# Nanobody substitutions against a Chloroflexota VOC domain-containing protein

The target was a VOC domain-containing protein from Chloroflexota.

Target sequence: MPVLGISYVAVWSKNLAANRHVFANVLELPISYEDENIVVFETDGAQLVLQRATGADEHLDGTIQFGFHVTELEEVTRALIEAGQTIELDREELGMKQRVTVLRLSSGQSVEFIGE

Starting nanobody, numbered sequentially rather than by an antibody scheme: QVQLVESGGGLVQPGGRLRLSCAASGFESEILLAQWYRQSPGTERELVAAILLSIGYMDYGDSVKGRFTISRDNAKTTVYLEMNSLKPEDTATYYCSAFDKKGKYWGRGTQVTVSS

Predicted structure:
């Protein structure tokens, strides 16, 4: 089974501060990284990412994006290509042994696959 | 014309810090992935850090994890590499790269030298 599970969920909002308050202060999720554009929370098994939807990303306000951890990125990417799917990033380097494939669904949503 | 321009390199003592900038211009579609690579003479380029700009997912090479941080500005046109606890082994030319749906682009590089 090449797909293991969701690595993260990103929640886009123009109002990052209000969303941060909910997750950091009310729900007390631990923050692992934070800057002016992003807050990353650690959860059991996946990261919750709050993204500020401004500038070039303004159109993403109110949307959610997600990515999967996969064990064999080659197989997943090849299957998507053989199924005629639109691939915007094809096994590009992301970390030491990790690469990423970005699928563009016909609905316009991007889905990411991260693995070896 | 697409351009990636790195800046912020220089000479620093071991244990010091530097902030590299990669200013992006001329892209006709959204940047999907930005990366920092480094190369010392006689070696292959190696990945240092990457950010999936669509959702802000970040990862690092093993040798820099915990010491380096990738980020981007509020306008989403500049990518940074914060480099802390610098070691002589971090001496290299640092290159920014970025992808849009049309392909991959490279900057010219900026030199970082860590020496007493």
């Amino acid at each position: 089974m090449p797909v293991l599970g969701i690595s993260y969920v990103a929640v886009w909002s123009k109002n990052l501060a209000a969303n941060r308050h909910v997750f950091a202060n009310v729900l007390e999720l631990p923050i692992s990284y934070e800057d002016e554009n992003i807050v990353v929370f650690e959860t059991d098994g996946a990261q919750l990412v709050l993204q500020r939807a401004t500038g070039a990303d303004e159109h993403l306000d109110g949307t959610i994006q997600f990515g999967f951890h996969v064990t064999e990125l080659e197989e997943v990417t090849r299957a998507l290509i053989e199924a005629g799917q639109t691939i915007e990033l094809d096994r590009e380097e992301l970390g030491m042994k990790q690469r990423v494939t970005v699928l563009r669904l016909s609905s316009g949503q991007s889905v990411e696959f991260i693995g070896e | 014309q697409v351009q990636l321009v790195e800046s912020g390199g220089g000479l620093v003592q071991p244990g010091g810090r530097l902030r590299l900038s990669c200013a992006a211009s001329g892209f006709e579609s959204e940047i999907l992935l930005a990366q920092w690579y480094r190369q010392s003479p006689g070696t292959e380029r190696e990945l240092v850090a990457a950010i999936l700009l669509s959702i802000g997912y970040m990862d690092y090479g093993d040798s820099v994890k915990g010491r380096f941080t990738i980020s981007r500005d509020n306008a989403k046109t500049t990518v940074y590499l914060e480099m802390n606890s610098l070691k002589p082994e971090d001496t290299a030319t640092y290159y920014c790269s970025a992808f849009d749906k049309k392909g991959k682009y490279w900057g010219r590089g900026t030199q970082v030298t860590v020496s007493s």

All structures and binding effects described here were predicted by computer, not measured in a laboratory.

## Round 1: I55N/G56N

In the binder's CDR2, Ile55 lay against target Tyr8, Ala10 and Gln65, while Gly56 grazed Ile38 and Gln51. The variant was predicted to bind more tightly and became the current lead. Asn55 kept the Tyr8 contact, and Asn56 reached target Tyr33 and Ile38, perhaps filling space that glycine had left empty.

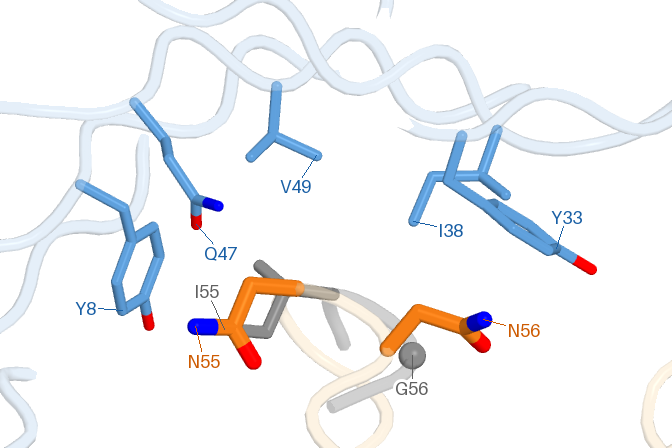
I55N/G56N near target Tyr8, Tyr33 and Ile38, with the old binder overlaid on the new pose (old side chains gray, new orange, target residues blue). Dashes in these pictures mark polar contacts in a single prediction; the text follows the consensus of the predictions, so the two can differ.

## Round 2: K101R

Lys101 in the binder's CDR3 rested against target Glu88. Arginine tightened predicted binding and was carried forward. It formed a salt bridge with Glu88, which may have outweighed the like charge of nearby target Arg104.

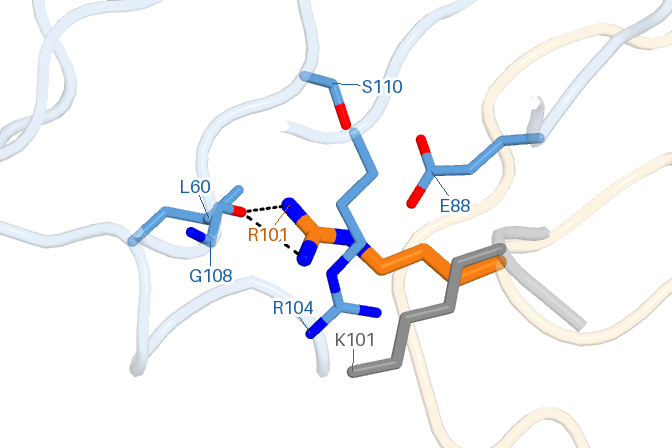
K101R beside target Glu88 and Arg104.

## Round 3: L32P/F99M

Binder Leu32 (CDR1) touched target Glu88 and Leu89, and Phe99 (CDR3) touched Leu89 and Glu92. Predicted binding hardly moved, so the lead stayed. Pro32 retained Leu89 and Met99 met the same partners as phenylalanine, suggesting that an aromatic ring was dispensable.

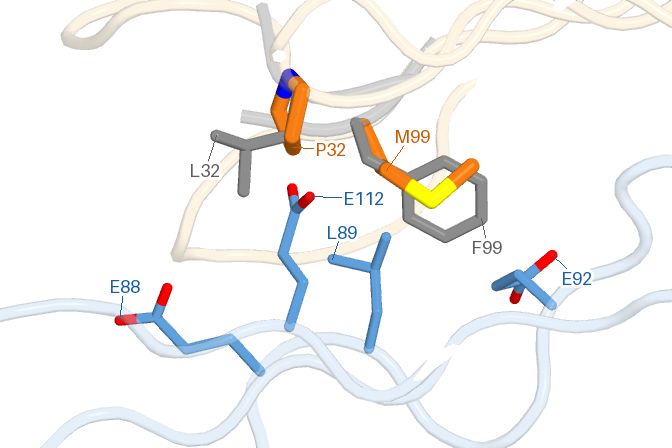
L32P/F99M near target Glu88, Leu89 and Glu92.

## Round 4: Q35H

The binder's Gln35, in CDR1, hydrogen-bonded to the backbone of target Glu93. Histidine was predicted to bind about equally well and was not adopted. It made the same bond, which probably explains the tie.

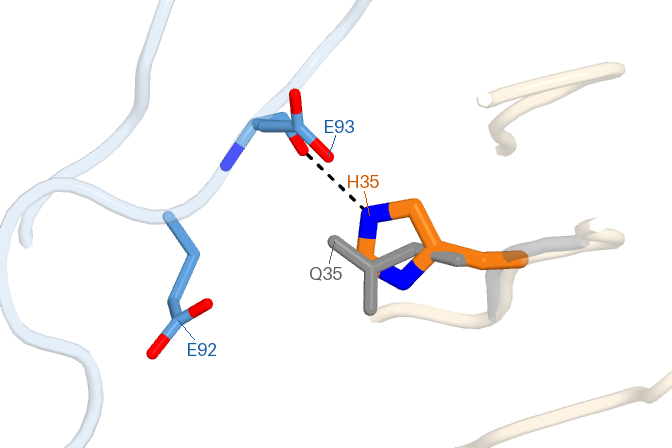
Q35H beside target Glu92 and Glu93.

## Round 5: Q35R/S54I

Gln35 was changed along with the binder's CDR2 residue Ser54, which hydrogen-bonded to target Tyr8 and Glu112. This pair was predicted to bind more weakly and was dropped. Arg35 added a salt bridge to target Glu92, but Ile54 lost serine's bonds and shifted toward Val102. That shift may have cost more than the bridge returned.

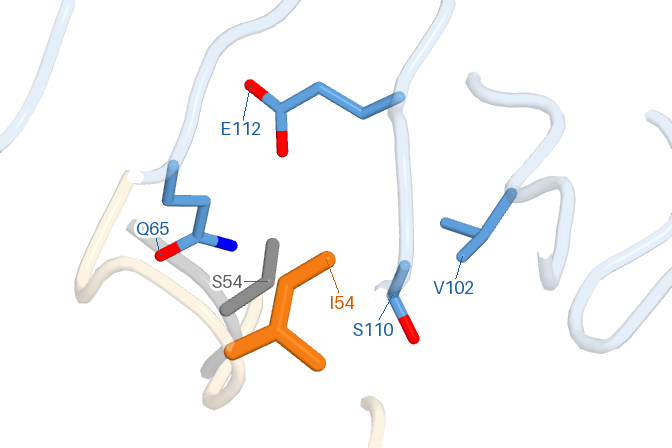
S54I near target Gln65, Val102 and Glu112, with the old binder overlaid on the new pose.

## Round 6: L52R/S54D

Binder Leu52, in CDR2, nestled among target Leu94, Val100, Glu112 and Ile114, close to Ser54 and its hydrogen bonds. Predicted binding became far weaker, and the lead stood. No reliable bound arrangement emerged. Arginine would bring charge into a largely hydrophobic patch, and aspartate could repel Glu112, so either might have been responsible.

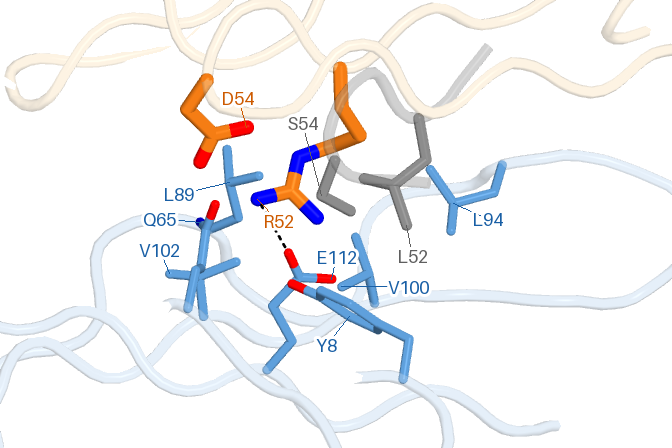
L52R/S54D with target Tyr8, Leu94, Val100 and Glu112.

## Round 7: N55Y/R101D

Binder Asn55 touched target Tyr8, and Arg101 paired with Glu88. The variant was predicted to bind much like the lead, which was retained. Tyr55 spread across target Tyr8, Gln47, Val49 and Ile114, while Asp101 put a negative charge beside Glu88. A gain may have cancelled a loss, but the salt bridge was evidently not essential.

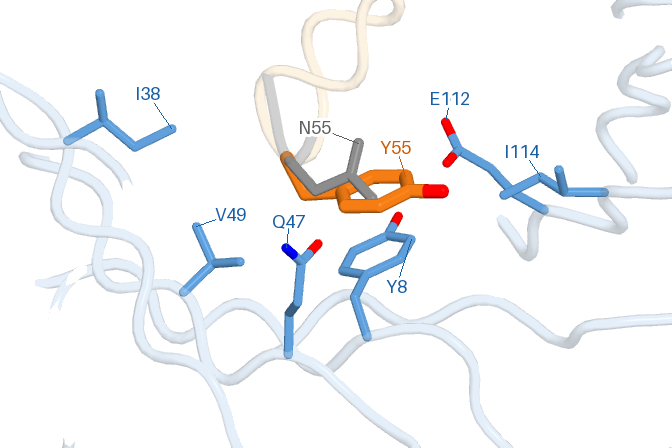
N55Y among target Tyr8, Gln47, Val49 and Ile114.

## Round 8: L32A/L52Y

Binder Leu32 covered target Glu88 and Leu89, and Leu52 occupied the patch around Val100. The pair was predicted to bind far more weakly and was discarded. Ala32 made no lasting contact, while Tyr52 hydrogen-bonded to Glu112 but lost Val100 and Ile114. Binder Leu33 and Ala50 also lost contacts, suggesting a broad loosening of hydrophobic packing.

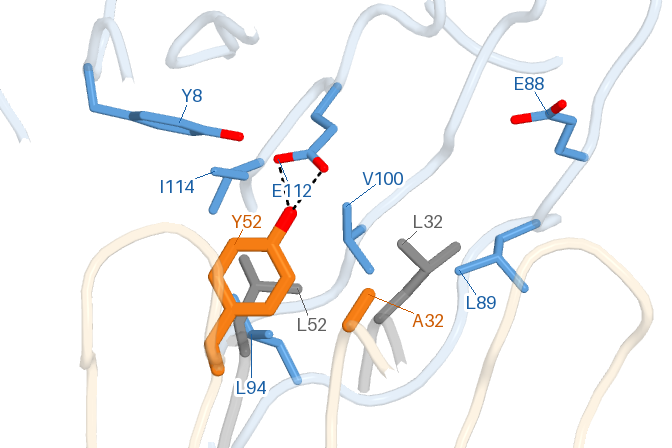
L32A/L52Y near target Leu89, Leu94, Val100 and Glu112.

## Round 9: E30L/A50K

The binder's Glu30 (CDR1) leaned on target Leu60, and Ala50 (CDR2) on Leu94. Much weaker binding was predicted, leaving the lead in place. The variant could not be positioned with confidence. A long, charged lysine might not fit against Leu94, although the two substitutions were not separated.

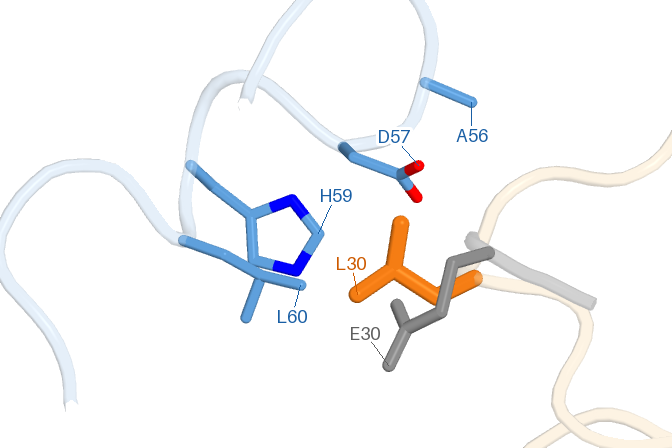
E30L near target Asp57, His59 and Leu60, with the variant overlaid on the earlier design's pose.

## Round 10: N56G

Binder Asn56, which touched target Tyr33 and Ile38, was returned to glycine. The reversion was predicted to bind more weakly, so asparagine stayed. Gly56 only brushed Ile38, implying that a side chain here had contributed to the gain in round 1.

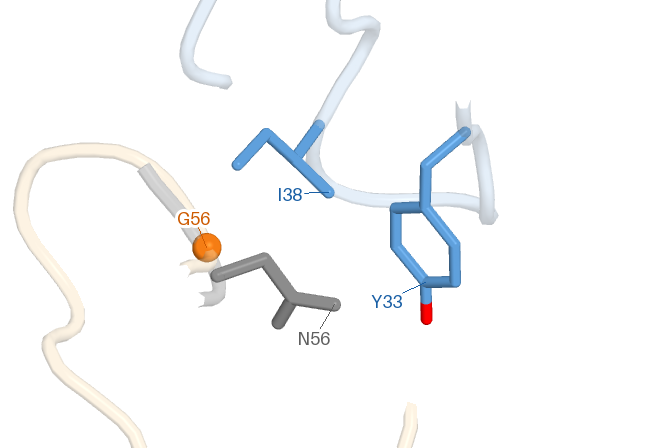
N56G beside target Tyr33 and Ile38.

## Round 11: E30D/F99H

Binder Glu30 lay against target Leu60, and Phe99 against Leu89 and Glu92. Together the substitutions were predicted to bind more tightly, giving a new lead. Asp30 hydrogen-bonded to target His59 despite the like charge of Asp57, and His99 kept phenylalanine's partners. Either the new bond or a more polar ring beside Glu92 could have helped.

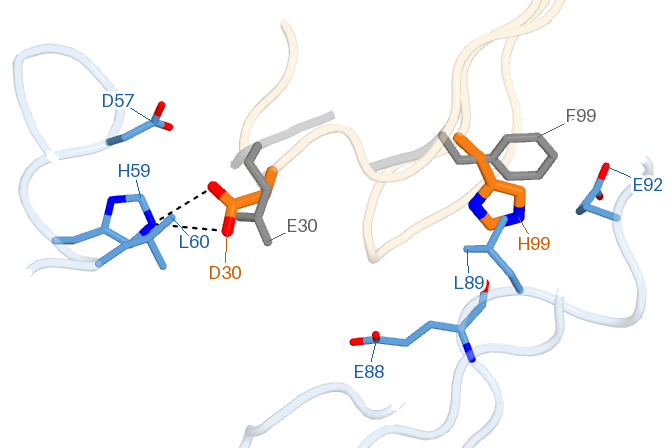
E30D/F99H with target Asp57, His59, Leu89 and Glu92.

## Round 12: S54V/H99N

Binder Ser54 still bonded to target Tyr8 and Glu112, while His99 touched Leu89 and Glu92. Predicted binding tightened, and this variant became the current lead. Val54 settled against target Tyr8, Trp12 and Gln65, keeping the backbone bond to Gln51, and Asn99 hydrogen-bonded to Glu92. Compact hydrophobic packing may have compensated for serine's bonds, though the credit could not be divided.

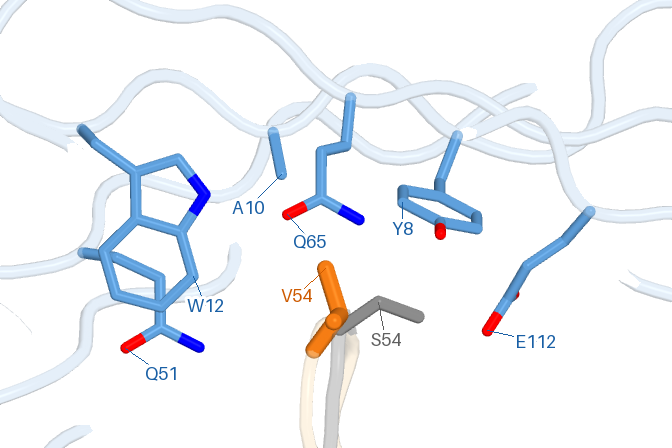
S54V among target Tyr8, Trp12, Gln51 and Gln65.

## Round 13: L33T/K104R

The binder's Leu33 (CDR1) contacted target Leu89 and Glu92, and its Lys104 (CDR3) formed a salt bridge with Glu92. The variant was predicted to bind far more weakly and was set aside. Arg104 preserved the bridge, but Thr33 touched Leu94 instead, and binder Leu47 and Ala50 lost that residue. Disrupted packing seemed the likelier cause.

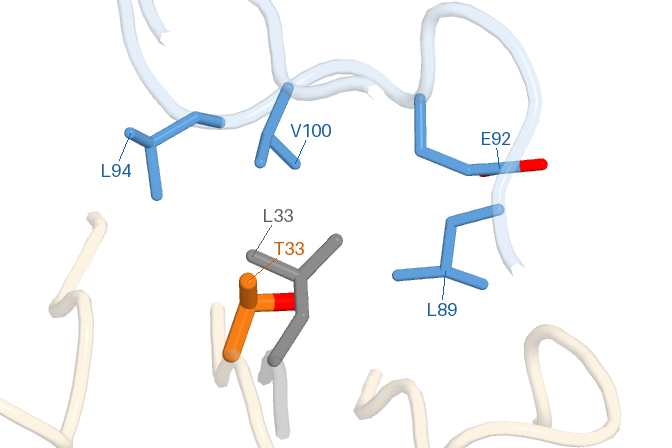
L33T near target Leu89, Glu92 and Leu94.

## Round 14: Y57I

Binder Tyr57, in CDR2, rested on target Leu94. Isoleucine weakened predicted binding and was not kept. It lost Leu94 and only skimmed Gln47 and Ile114, suggesting that tyrosine's reach mattered more than hydrophobicity alone.

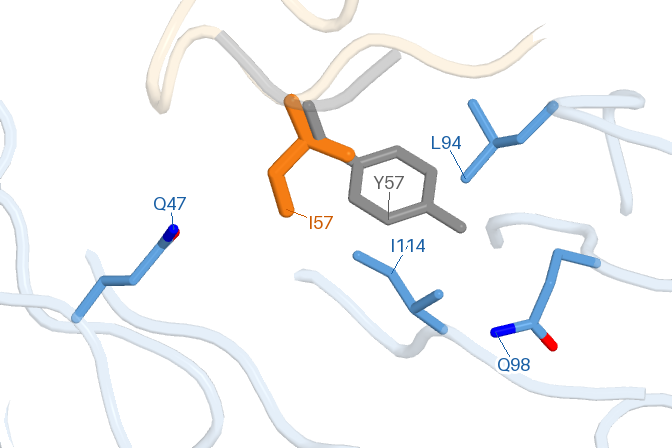
Y57I near target Gln47, Leu94 and Ile114.

## Round 15: D30S/N56H

Binder Asp30 bonded to target His59, and Asn56 touched Tyr33. Binding was predicted to be essentially unchanged, and the lead remained. Ser30 bonded to target Asp57 instead, and His56 kept Tyr33, so both positions appeared to accept other polar residues.

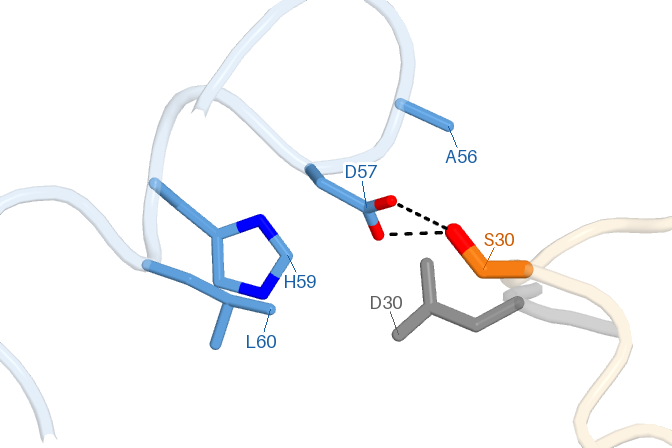
D30S beside target Asp57 and His59.

## Round 16: D59G/D100T

The binder's Asp59 (CDR2) lay along target Leu94 and Gly95, while Asp100 (CDR3) scarcely reached Glu88 and Leu89. The pair made little difference to predicted binding and was not adopted. Both new residues made only faint contact, and binder Arg101 lost its salt bridge, suggesting that these interactions were individually modest or offset.

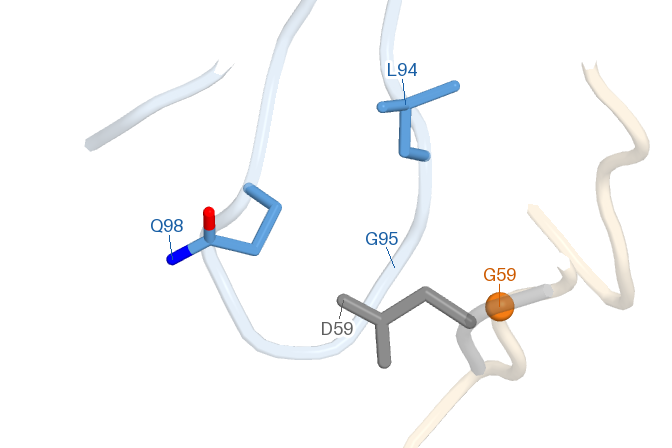
D59G near target Leu94 and Gly95.

## Round 17: L32M/N99W

Binder Leu32 and Asn99 both touched target Leu89, with Asn99 also bonding to Glu92. A large loss of binding was predicted, so the lead held. Met32 and Trp99 preserved those contacts, leaving the drop poorly explained. Tryptophan's bulk may have disturbed its surroundings, since binder Asp30 lost its bond to target His59.

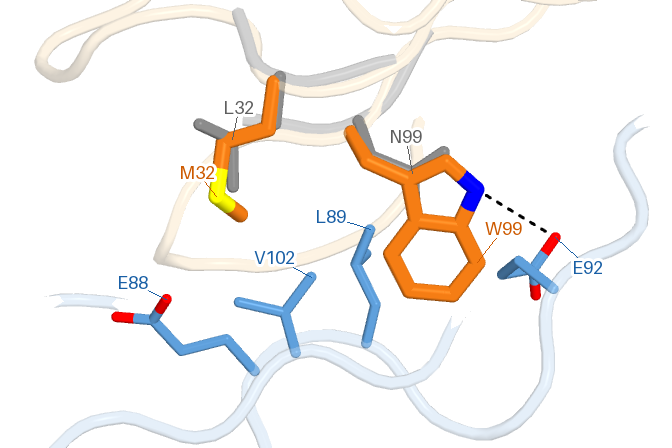
L32M/N99W near target Leu89 and Glu92.

## Round 18: L33I/D100E

Binder Leu33 sat against target Leu89 and Glu92, and Asp100 lay at the interface's edge. This variant was predicted to bind much more weakly and was dropped. Ile33 kept leucine's partners and added Leu94, while Glu100 remained peripheral, so the contacts offered no clear explanation. Like threonine, isoleucine branches near the backbone, which might suit position 33 poorly.

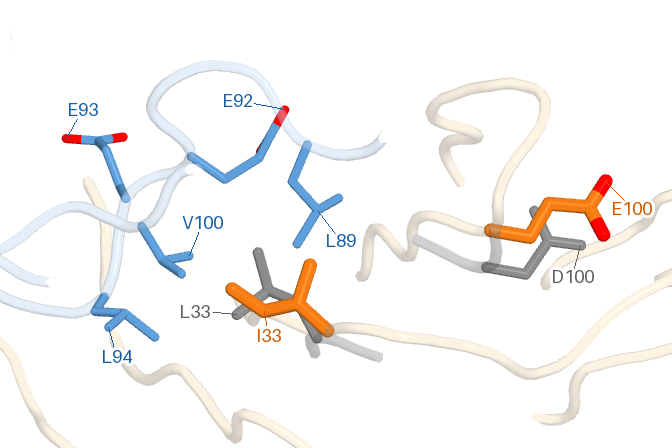
L33I/D100E near target Leu89, Glu92 and Leu94.

## Round 19: Q35E/V54I

Binder Gln35 bonded to the target's Glu93 backbone, and Val54 fitted against Tyr8, Trp12 and Gln65. Predicted binding fell sharply, and the lead was unchanged. Glu35 lost the bond and faced the like charge of target Glu92, while Ile54 moved toward Val102, as in round 5. Repulsion and a poor fit could both have contributed.

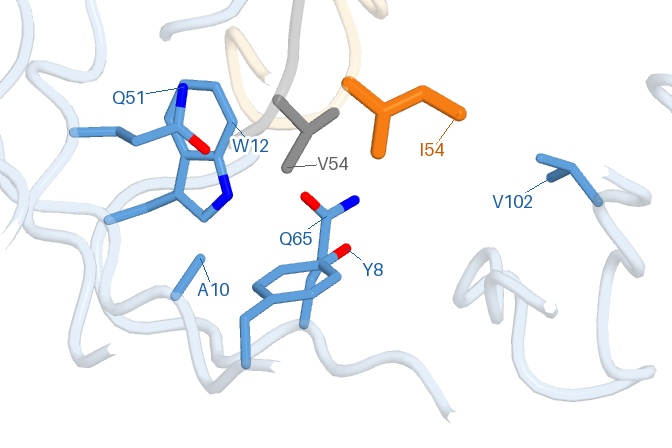
V54I with target Tyr8, Trp12, Gln65 and Val102.

## The final design

The best design came from round 12 and carried E30D/S54V/I55N/G56N/F99N/K101R. It had a confidently modelled interface and was predicted to bind far more tightly than the starting nanobody.

Final sequence: QVQLVESGGGLVQPGGRLRLSCAASGFESDILLAQWYRQSPGTERELVAAILLVNNYMDYGDSVKGRFTISRDNAKTTVYLEMNSLKPEDTATYYCSANDRKGKYWGRGTQVTVSS

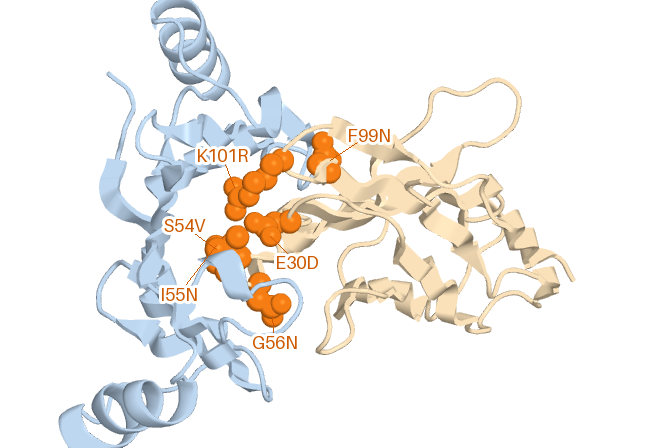
The final complex, with the target pale blue, the binder pale orange and side chains that differ from the start as orange spheres.

## What the predictions favor against this target

The predictions favored hydrophobic coverage of target Leu89, Leu94, Val100 and Ile114, supplied by binder Leu32, Leu33, Ala50, Leu52 and Tyr57. Compact valine at binder position 54 suited target Tyr8 and Trp12, and asparagine or histidine at 56 suited Tyr33.

Around the target's acidic Glu88, Glu92 and Glu93, they favored hydrogen-bond donors and positive charge: glutamine or histidine at binder position 35, asparagine at 99 and arginine at 101, alongside Lys104. Position 30 accepted small polar residues, and 55 and 59 appeared tolerant.

The predictions argued against replacing binder Tyr57 with isoleucine or reducing 56 to glycine. They also disfavored charge at 35, 50, 52 or 54, tyrosine at 52, isoleucine at 54, alanine at 32, threonine or isoleucine at 33, and tryptophan at 99. These latter warnings came from paired substitutions, so each remains an inference.